# Tuning a nanobody against acyl-CoA-binding protein

The target is acyl-CoA-binding protein from Sauria: MSEAAFQKAAEEVKQLKSQPTDQEMLQVYSHYKQATVGDVNTGMSKEDAMKAYIAKVEELKGKYGI

The starting nanobody, numbered sequentially along its chain: QVQLQESGGGLVQPGGSLRLSCAASGSIFIFYNLGWYRQAPGKQREQVATIDPAGETDYADSVKGRFTISRDNAKNTVYLQMNSLKPEDTAVYYCNADFAMSDDPEDNSWGQGTQVTVSS

A model of the two together, with the target as the first chain:
């Protein structure tokens, strides 16, 4: 999982054609914070958080279009 | 780029109330940090209130207990409820939107401002 793929996913979120639900937003935003702050009681590593963020963004792209 | 349009400013007496609104364009509003800033003549622009995508708020000490920021993601709108207004609250108020999942300064947008004047 690369830093480039993480940054690409962040750019693609900006291109979504429709607004996700609040729950979907919170899921992707929490993964982003875990991946960038790296702090927490979640038991999830920074790298696992990056993978989760990328995967969630791919899901949103399929659902809402870019 | 999010485009922002403020409304609700005006002239009000001390102790009065105003509610500012800021309408945003775009389909990704829910991913933005939103804020209200103000600038009085001869002073630097200062933060008044912010709200992040998760709903966490932060207020300048000078407005705590009197101002409330809120967001309505269904309407792409952020609000500032201003109660117990004082002459020192007189300023141009600016709406700000900043994409929460980036530190790129190009992801930051400002409205044109709305004048709030608190005077008898």
């Amino acid at each position: 999982m690369s830093e480039a793929a993480f940054q690409k996913a962040a750019e693609e979120v900006k291109q979504l054609k429709s607004q996700p639900t609040d729950q979907e937003m919170l899921q992707v935003y929490s993964h982003y914070k875990q991946a960038t702050v790296g702090d927490v009681n979640t038991g999830m590593s920074k790298e696992d958080a990056m993978k989760a963020y990328i995967a969630k963004v791919e899901e949103l792209k399929g659902k809402y279009g870019i | 780029q999010v485009q922002l349009q403020e409304s609700g400013g005006g002239l009000v007496q001390p102790g009065g109330s105003l509610r500012l609104s800021c309408a945003a364009s775009g389909s990704i509003f829910i991913f933005y940090n939103l804020g209200w800033y103000r600038q009085a003549p001869g002073k630097q622009r200062e933060q008044v209130a912010t709200i992040d995508p998760a709903g966490e708020t932060d207020y300048a000490d000078s407005v705590k207990g009197r101002f409330t920021i809120s967001r309505d993601n269904a309407k792409n709108t952020v609000y500032l409820q201003m109660n117990s207004l004082k002459p020192e609250d007189t300023a141009v108020y600016y709406c700000n939107a900043d994409f929460a999942m980036s530190d790129d300064p190009e992801d930051n947008s400002w409205g044109q401002g709305t004048q709030v004047t608190v005077s008898s």

All structures and changes in binding here come from computation, not measurement.

## 1. F29N and I30Y

What do F29N and I30Y, both in CDR1, do to predicted affinity? They lower it sharply. The binder's Phe29 and Ile30 each make a backbone hydrogen bond to the target's Gln19, and both bonds disappear. Asn29 only grazes the surface, while Tyr30 hydrogen-bonds to the target's Asp22, suggesting that the larger ring shifts the loop. The starting design remains the incumbent.

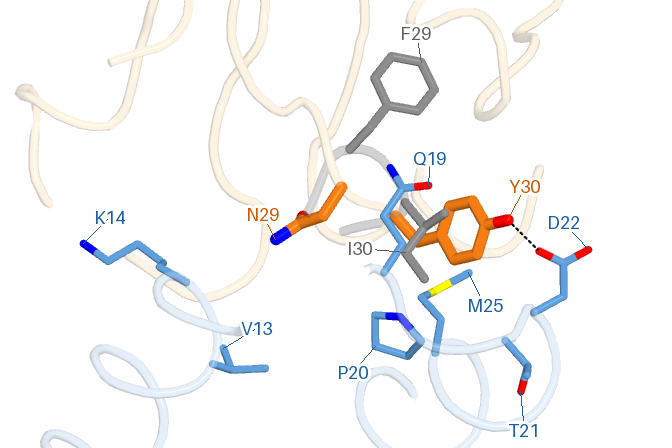
I30Y and F29N near the target's Gln19 and Asp22, with old side chains gray, new ones orange and target residues blue. Here and below, any dashes link polar atoms that lie close in one sampled model; the text goes by what most predictions agree on, which may be fewer bonds.

## 2. P53D and S102L

Are P53D in CDR2 and S102L in CDR3 enhancing, reducing or neutral for affinity? Strongly reducing, by prediction. The binder's Pro53 rests against the target's Met25 and Tyr29, whereas Ser102 hardly reaches the target. The variant has no reliable modelled position, so its contacts are unknown, though a charge plausibly suits that greasy patch poorly.

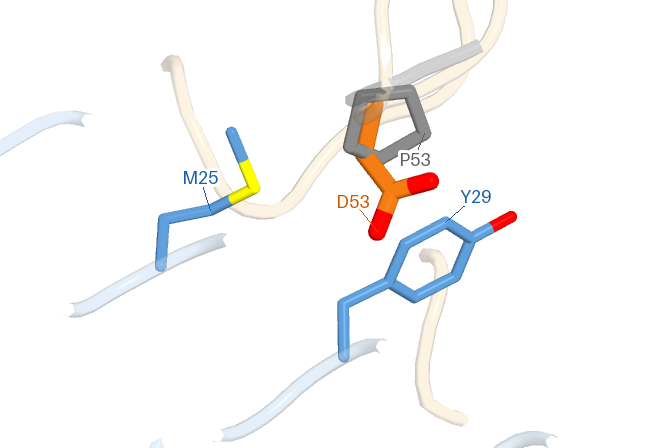
P53D by the target's Met25 and Tyr29, with the variant superimposed on the incumbent's pose.

## 3. I28K and F29Y

Is the variant with I28K and F29Y a weaker or stronger partner? Weaker, the prediction says. Like the isoleucine before it, the binder's Lys28 lies against the target's Lys14, and it adds hydrogen bonds to the backbone there and at Leu16. Tyr29 keeps its backbone bond to the target's Gln19, but neighbouring Ile30 loses its own, which may offset the gains.

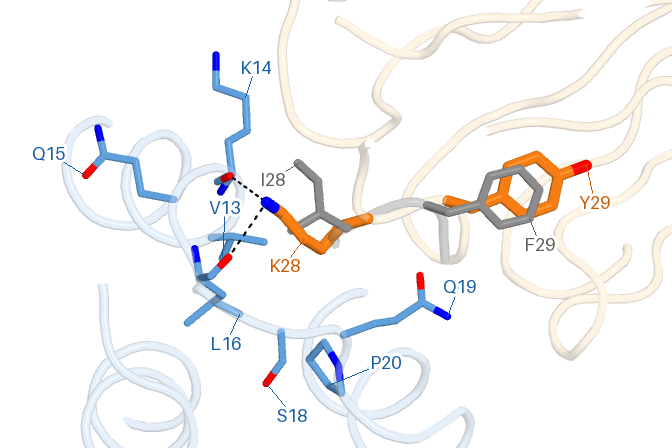
I28K and F29Y beside the target's Lys14, Leu16 and Gln19.

## 4. I30L and P53D

What should we expect I30L and P53D to do to binding? Probably weaken it a great deal. Both original side chains lean on the target's Met25, and the variant cannot be placed with confidence. Aspartate at binder position 53 is again a suspect, but leucine also branches farther from the backbone than isoleucine, and the effects cannot be separated.

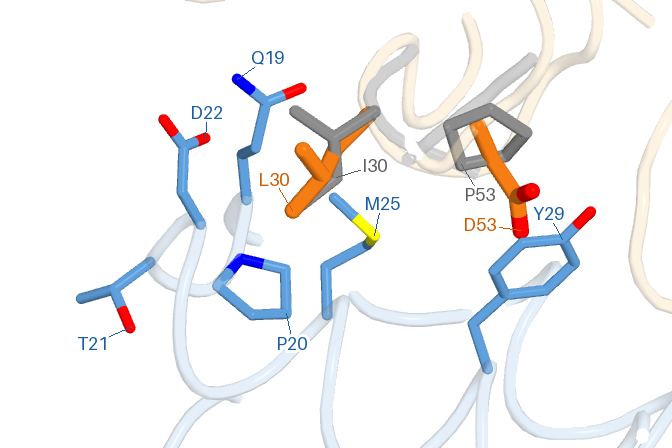
I30L and P53D around the target's Gln19, Met25 and Tyr29, overlaid on the incumbent's pose.

## 5. I30M and F31M

How does affinity respond to I30M and F31M in CDR1? It is predicted to fall. The binder's Phe31 covers a hydrophobic patch formed by the target's Val13, Pro20, Met25 and Val28, and Met31 no longer reaches Val28. Met30 touches the target's Asp22 and Met25 but gives up the Gln19 backbone bond. Flexible chains may fit here less snugly.

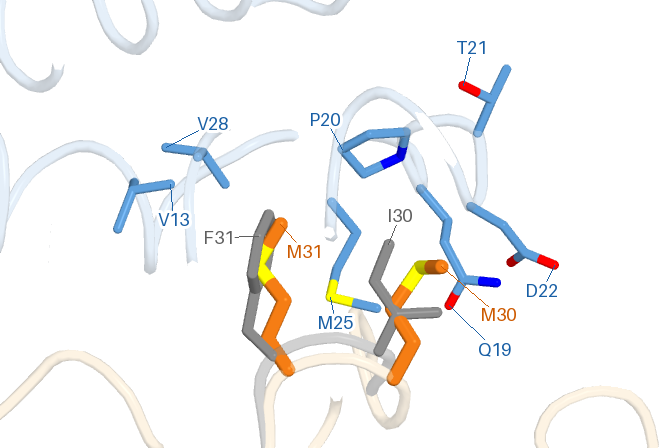
I30M and F31M against the target's Val13, Pro20, Met25 and Val28.

## 6. F99W and M101F

How would you classify F99W and M101F in CDR3? Strongly affinity-reducing, as modelled. The binder's Trp99 lies on the target's Val13 and Lys14, as phenylalanine does. Phe101 keeps methionine's contacts with the target's Val13, Tyr29, Tyr32 and Tyr53 and adds Val28. CDR1 rearranges somewhat, but the contacts do not explain so large a drop.

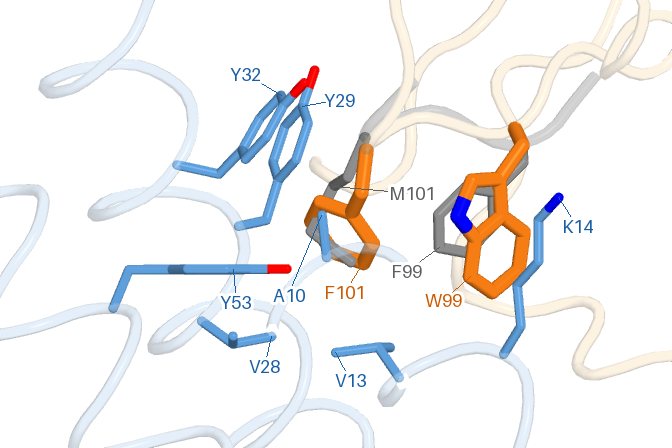
M101F and F99W among the target's Val13, Lys14, Tyr29, Tyr32 and Tyr53.

## 7. S27T and I30F

Do S27T and I30F make a weaker or a stronger partner? A weaker one, in the model. The binder's Ser27 hydrogen-bonds to the backbone of the target's Leu16 and touches Ser18, while Thr27 makes no lasting contact. Phe30 sits on the target's Met25 and Leu26, and CDR1's backbone bonds to Gln19 vanish. A bulky position 30 again seems to displace the loop.

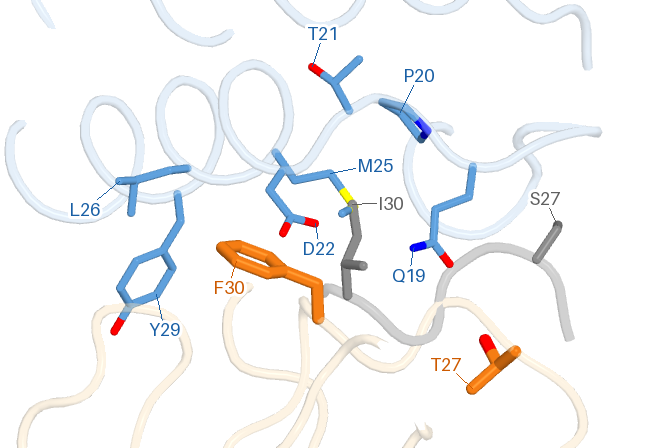
I30F and S27T with the target's Gln19, Met25 and Leu26.

## 8. I30Y and S102A

What is the likely effect of I30Y and S102A on binding strength? A large predicted loss. The binder's Tyr30 holds only the target's Met25, losing isoleucine's contacts with Gln19 and Pro20. Ala102 remains peripheral, like the serine it replaces. A new salt bridge from the binder's Asp104 to the target's Lys14 apparently cannot compensate.

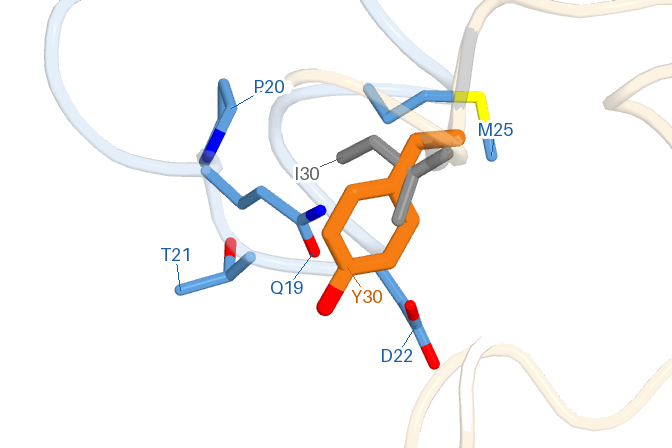
I30Y near the target's Gln19, Pro20 and Met25.

## 9. S27V and F31M

What do S27V and F31M do to affinity? They lower it, by prediction. The binder's Val27 lacks serine's hydroxyl and leaves the target's Leu16 and Ser18. Met31 retains the target's Val13 and Pro20 but misses Met25 and Val28. As in variant 5, methionine seems to cover this patch less well than a flat ring.

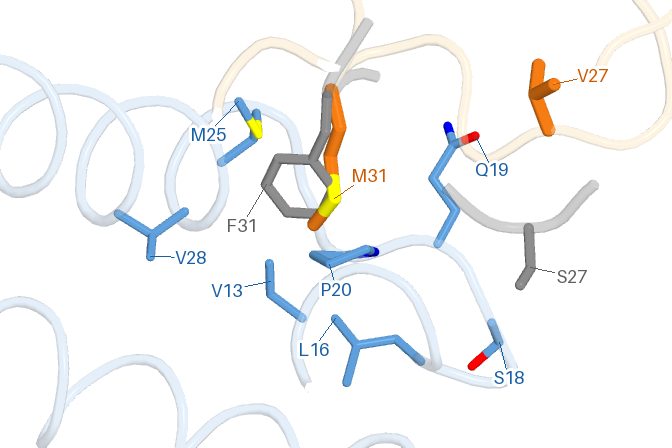
F31M and S27V by the target's Val13, Leu16, Pro20 and Met25.

## 10. F31V and A100R

Do F31V and A100R enhance affinity, reduce it or leave it alone? They are predicted to reduce it greatly. No dependable complex emerges, so explanations are tentative. Valine may be too short for the patch under the binder's Phe31, and a long, charged arginine may not fit where Ala100 meets the target's Tyr29.

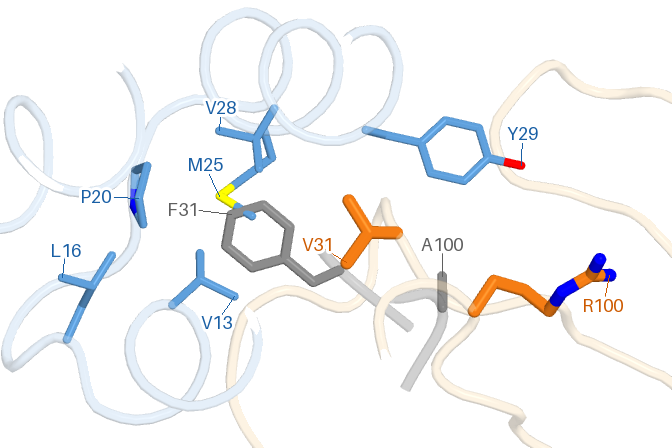
F31V and A100R with the target's Val13, Met25, Val28 and Tyr29.

## 11. F99E and S102W

Is the F99E and S102W variant a weaker or stronger partner? Far weaker, the prediction suggests. The binder's Phe99 lies across the target's Val13 and Lys14, and glutamate replaces its ring with a charge. Tryptophan adds bulk where Ser102 only brushes the target's Tyr32. Either could hurt, and the pose is too uncertain to say which.

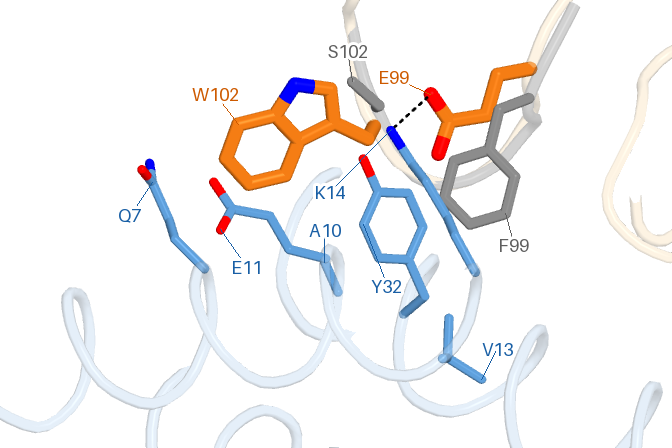
S102W and F99E near the target's Val13, Lys14 and Tyr32.

## 12. I28Y and F99D

What would you expect from I28Y and F99D? Probably weaker binding. The binder's Tyr28 adds a hydrogen bond to the backbone of the target's Lys14 and reaches Gln19 and Met25. Asp99 forms a salt bridge with that lysine but abandons the target's Val13, and Phe29 loses its Gln19 bond. An exposed charge pair may be poor payment for hydrophobic contact.

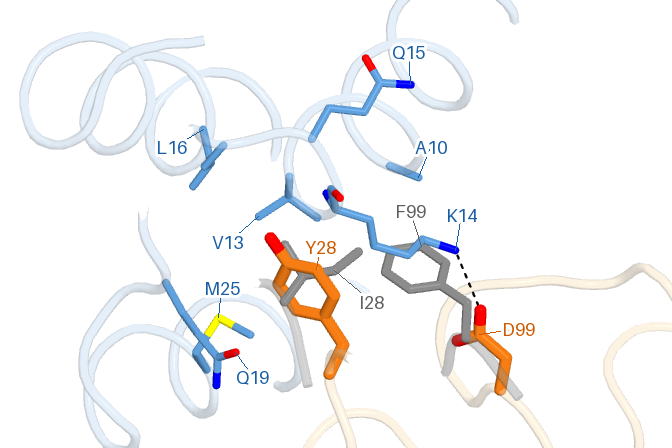
I28Y and F99D around the target's Val13, Lys14 and Gln19.

## 13. I30Y and D107N

Where do I30Y and D107N take predicted affinity? Sharply down. The binder's Tyr30 keeps isoleucine's packing on the target's Gln19, Pro20 and Met25, yet CDR1's backbone bonds to Gln19 break again. In CDR3, neutral Asn107 makes only a hydrogen bond to the target's Lys14, where Asp107 forms a salt bridge. Both losses could contribute.

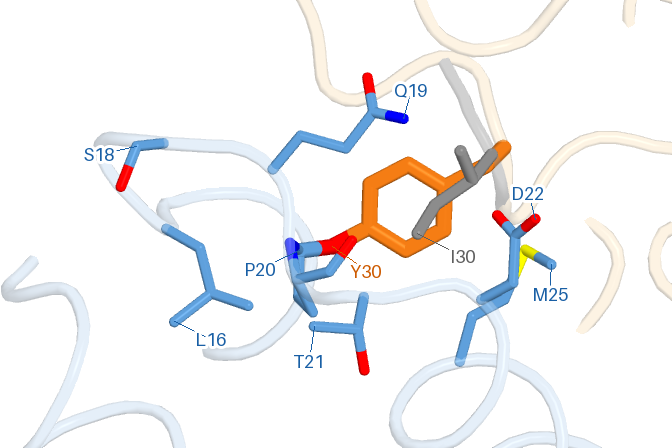
I30Y alongside the target's Gln19, Pro20 and Met25.

## 14. I30L and F31Y

Which category fits I30L and F31Y? Strongly affinity-reducing, in the model. The changes look conservative, yet the variant finds no trustworthy placement. Leucine may alter how the binder's position 30 fits beside the target's Gln19, and Tyr31 would bring a polar hydroxyl to the hydrophobic patch around the target's Val13 and Met25.

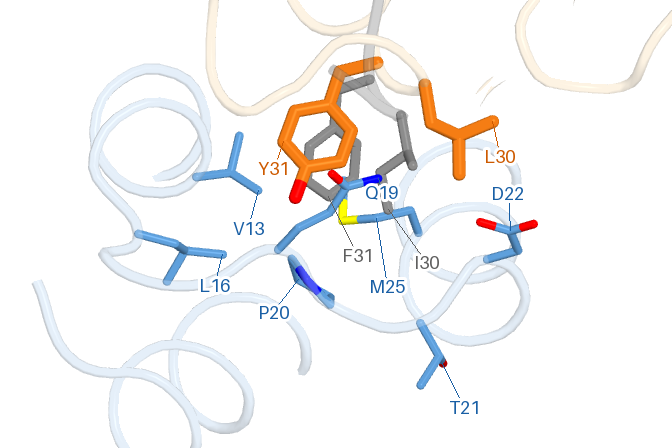
F31Y and I30L near the target's Val13, Gln19 and Met25.

## 15. S27F and I30V

Do S27F and I30V give a weaker or stronger partner? Stronger, the prediction says. The binder's Val30 keeps the backbone bond to the target's Gln19 and packs on Gln19 and Met25. Valine, like isoleucine, branches next to the backbone, which may preserve the loop's shape.

Phe27 makes no lasting contact, so serine's bond to the target's Leu16 appears dispensable, and the binder's Ile28 and Phe31 now touch that leucine. Neither change can be credited alone, but both carry forward in the new incumbent.

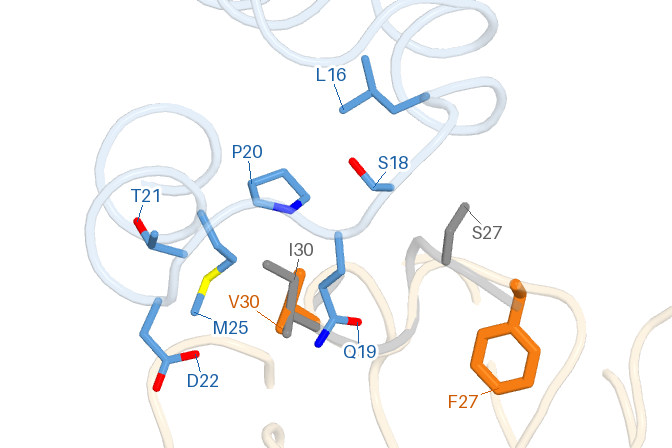
I30V and S27F beside the target's Leu16, Gln19 and Met25.

## 16. F31E and P53Y

What should F31E and P53Y do to binding? Probably weaken it severely. The binder's Glu31 puts a charge against the target's Val13 and Met25 and loses phenylalanine's contacts with Leu16, Pro20 and Val28. The new Tyr53 trades the target's Met25 for Leu26. It still touches the target's Tyr29, but its neighbours Asp52 and Ala54 let go, as if the ring crowds CDR2 away.

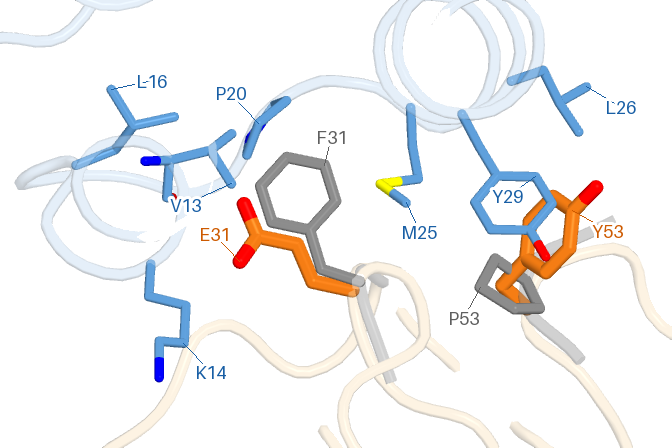
F31E and P53Y with the target's Val13, Met25, Leu26 and Tyr29.

## 17. Y32F and F99Y

What do Y32F in CDR1 and F99Y in CDR3 do to predicted affinity? They raise it. The binder's Tyr32 only skims the target's Lys14, and Phe32 has no persistent contact. Tyr99 stays on that lysine, swaps the target's Val13 for Ala10 and hydrogen-bonds to Ala10's backbone, while the binder's Met101 picks up Val13. A ring with an anchoring hydroxyl plausibly helps, though it is not tested alone. Both changes join the incumbent.

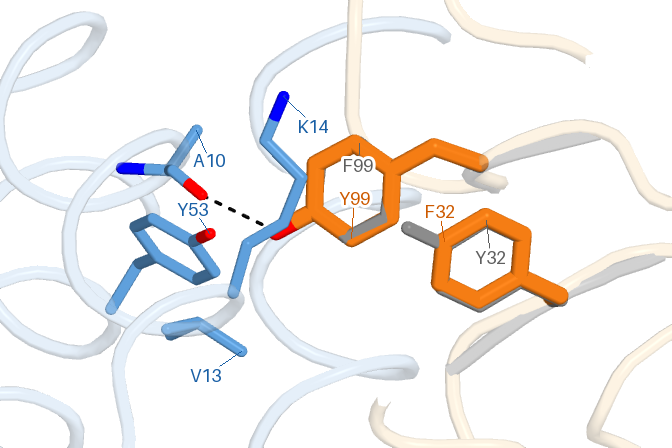
F99Y and Y32F near the target's Ala10, Val13 and Lys14.

## 18. Y99M and M101L

Are Y99M and M101L enhancing, reducing or neutral? Strongly affinity-reducing, by prediction. The binder's Met99 still touches the target's Lys14 but loses both the packing and the hydrogen bond at Ala10. Leu101 keeps most of methionine's contacts but misses the target's Tyr53, perhaps because it is shorter. The incumbent stands.

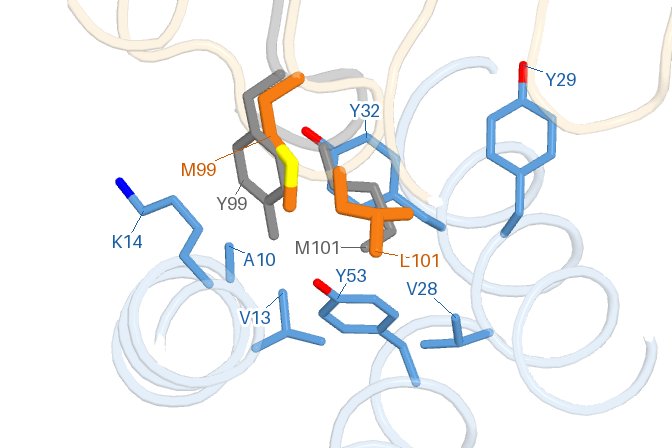
M101L and Y99M among the target's Ala10, Lys14, Tyr32 and Tyr53.

## What this target wants

The best design is variant 17, carrying S27F, I30V, Y32F and F99Y: QVQLQESGGGLVQPGGSLRLSCAASGFIFVFFNLGWYRQAPGKQREQVATIDPAGETDYADSVKGRFTISRDNAKNTVYLQMNSLKPEDTAVYYCNADYAMSDDPEDNSWGQGTQVTVSS

It is predicted to bind better than the start, with moderate confidence in its interface.

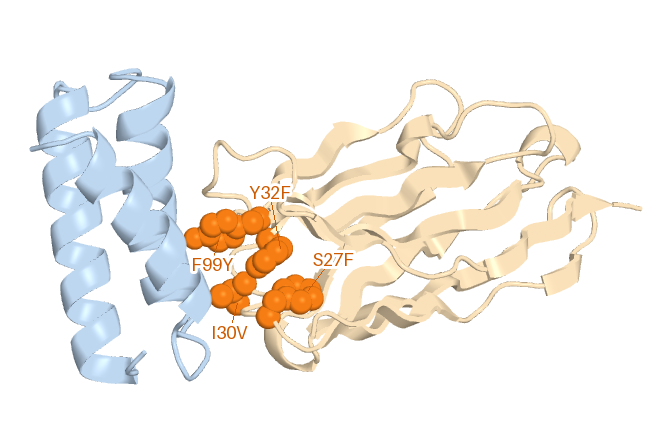
The final complex, with the target pale blue, the binder pale orange and changed side chains as orange spheres.

Since every variant pairs two changes, preferences at single positions are inferences. In CDR1, the predictions favor a compact, beta-branched residue at 30, with the backbone at 29 and 30 bonded to the target's Gln19. They also favor Phe31 on the target's Val13, Pro20, Met25 and Val28. Binder positions 27 and 32 need no direct contact.

In CDR2, they favor keeping Asp52, Pro53 and Ala54 around the target's Tyr29, while the framework's Asn73 bonds to the target's Gln19 and Asp22. In CDR3, they favor Tyr99 reaching the target's Ala10, a small Ala100 against its Tyr29, a long, flexible Met101 among its tyrosines, and an acidic Asp107 paired with its Lys14.

The predictions disfavor leucine, methionine or aromatic rings at binder position 30, every tested replacement of Phe31, Pro53 or Met101, and charges on the hydrophobic patches. Added polar bonds do not rescue variants that loosen CDR1's hold on the target's Gln19.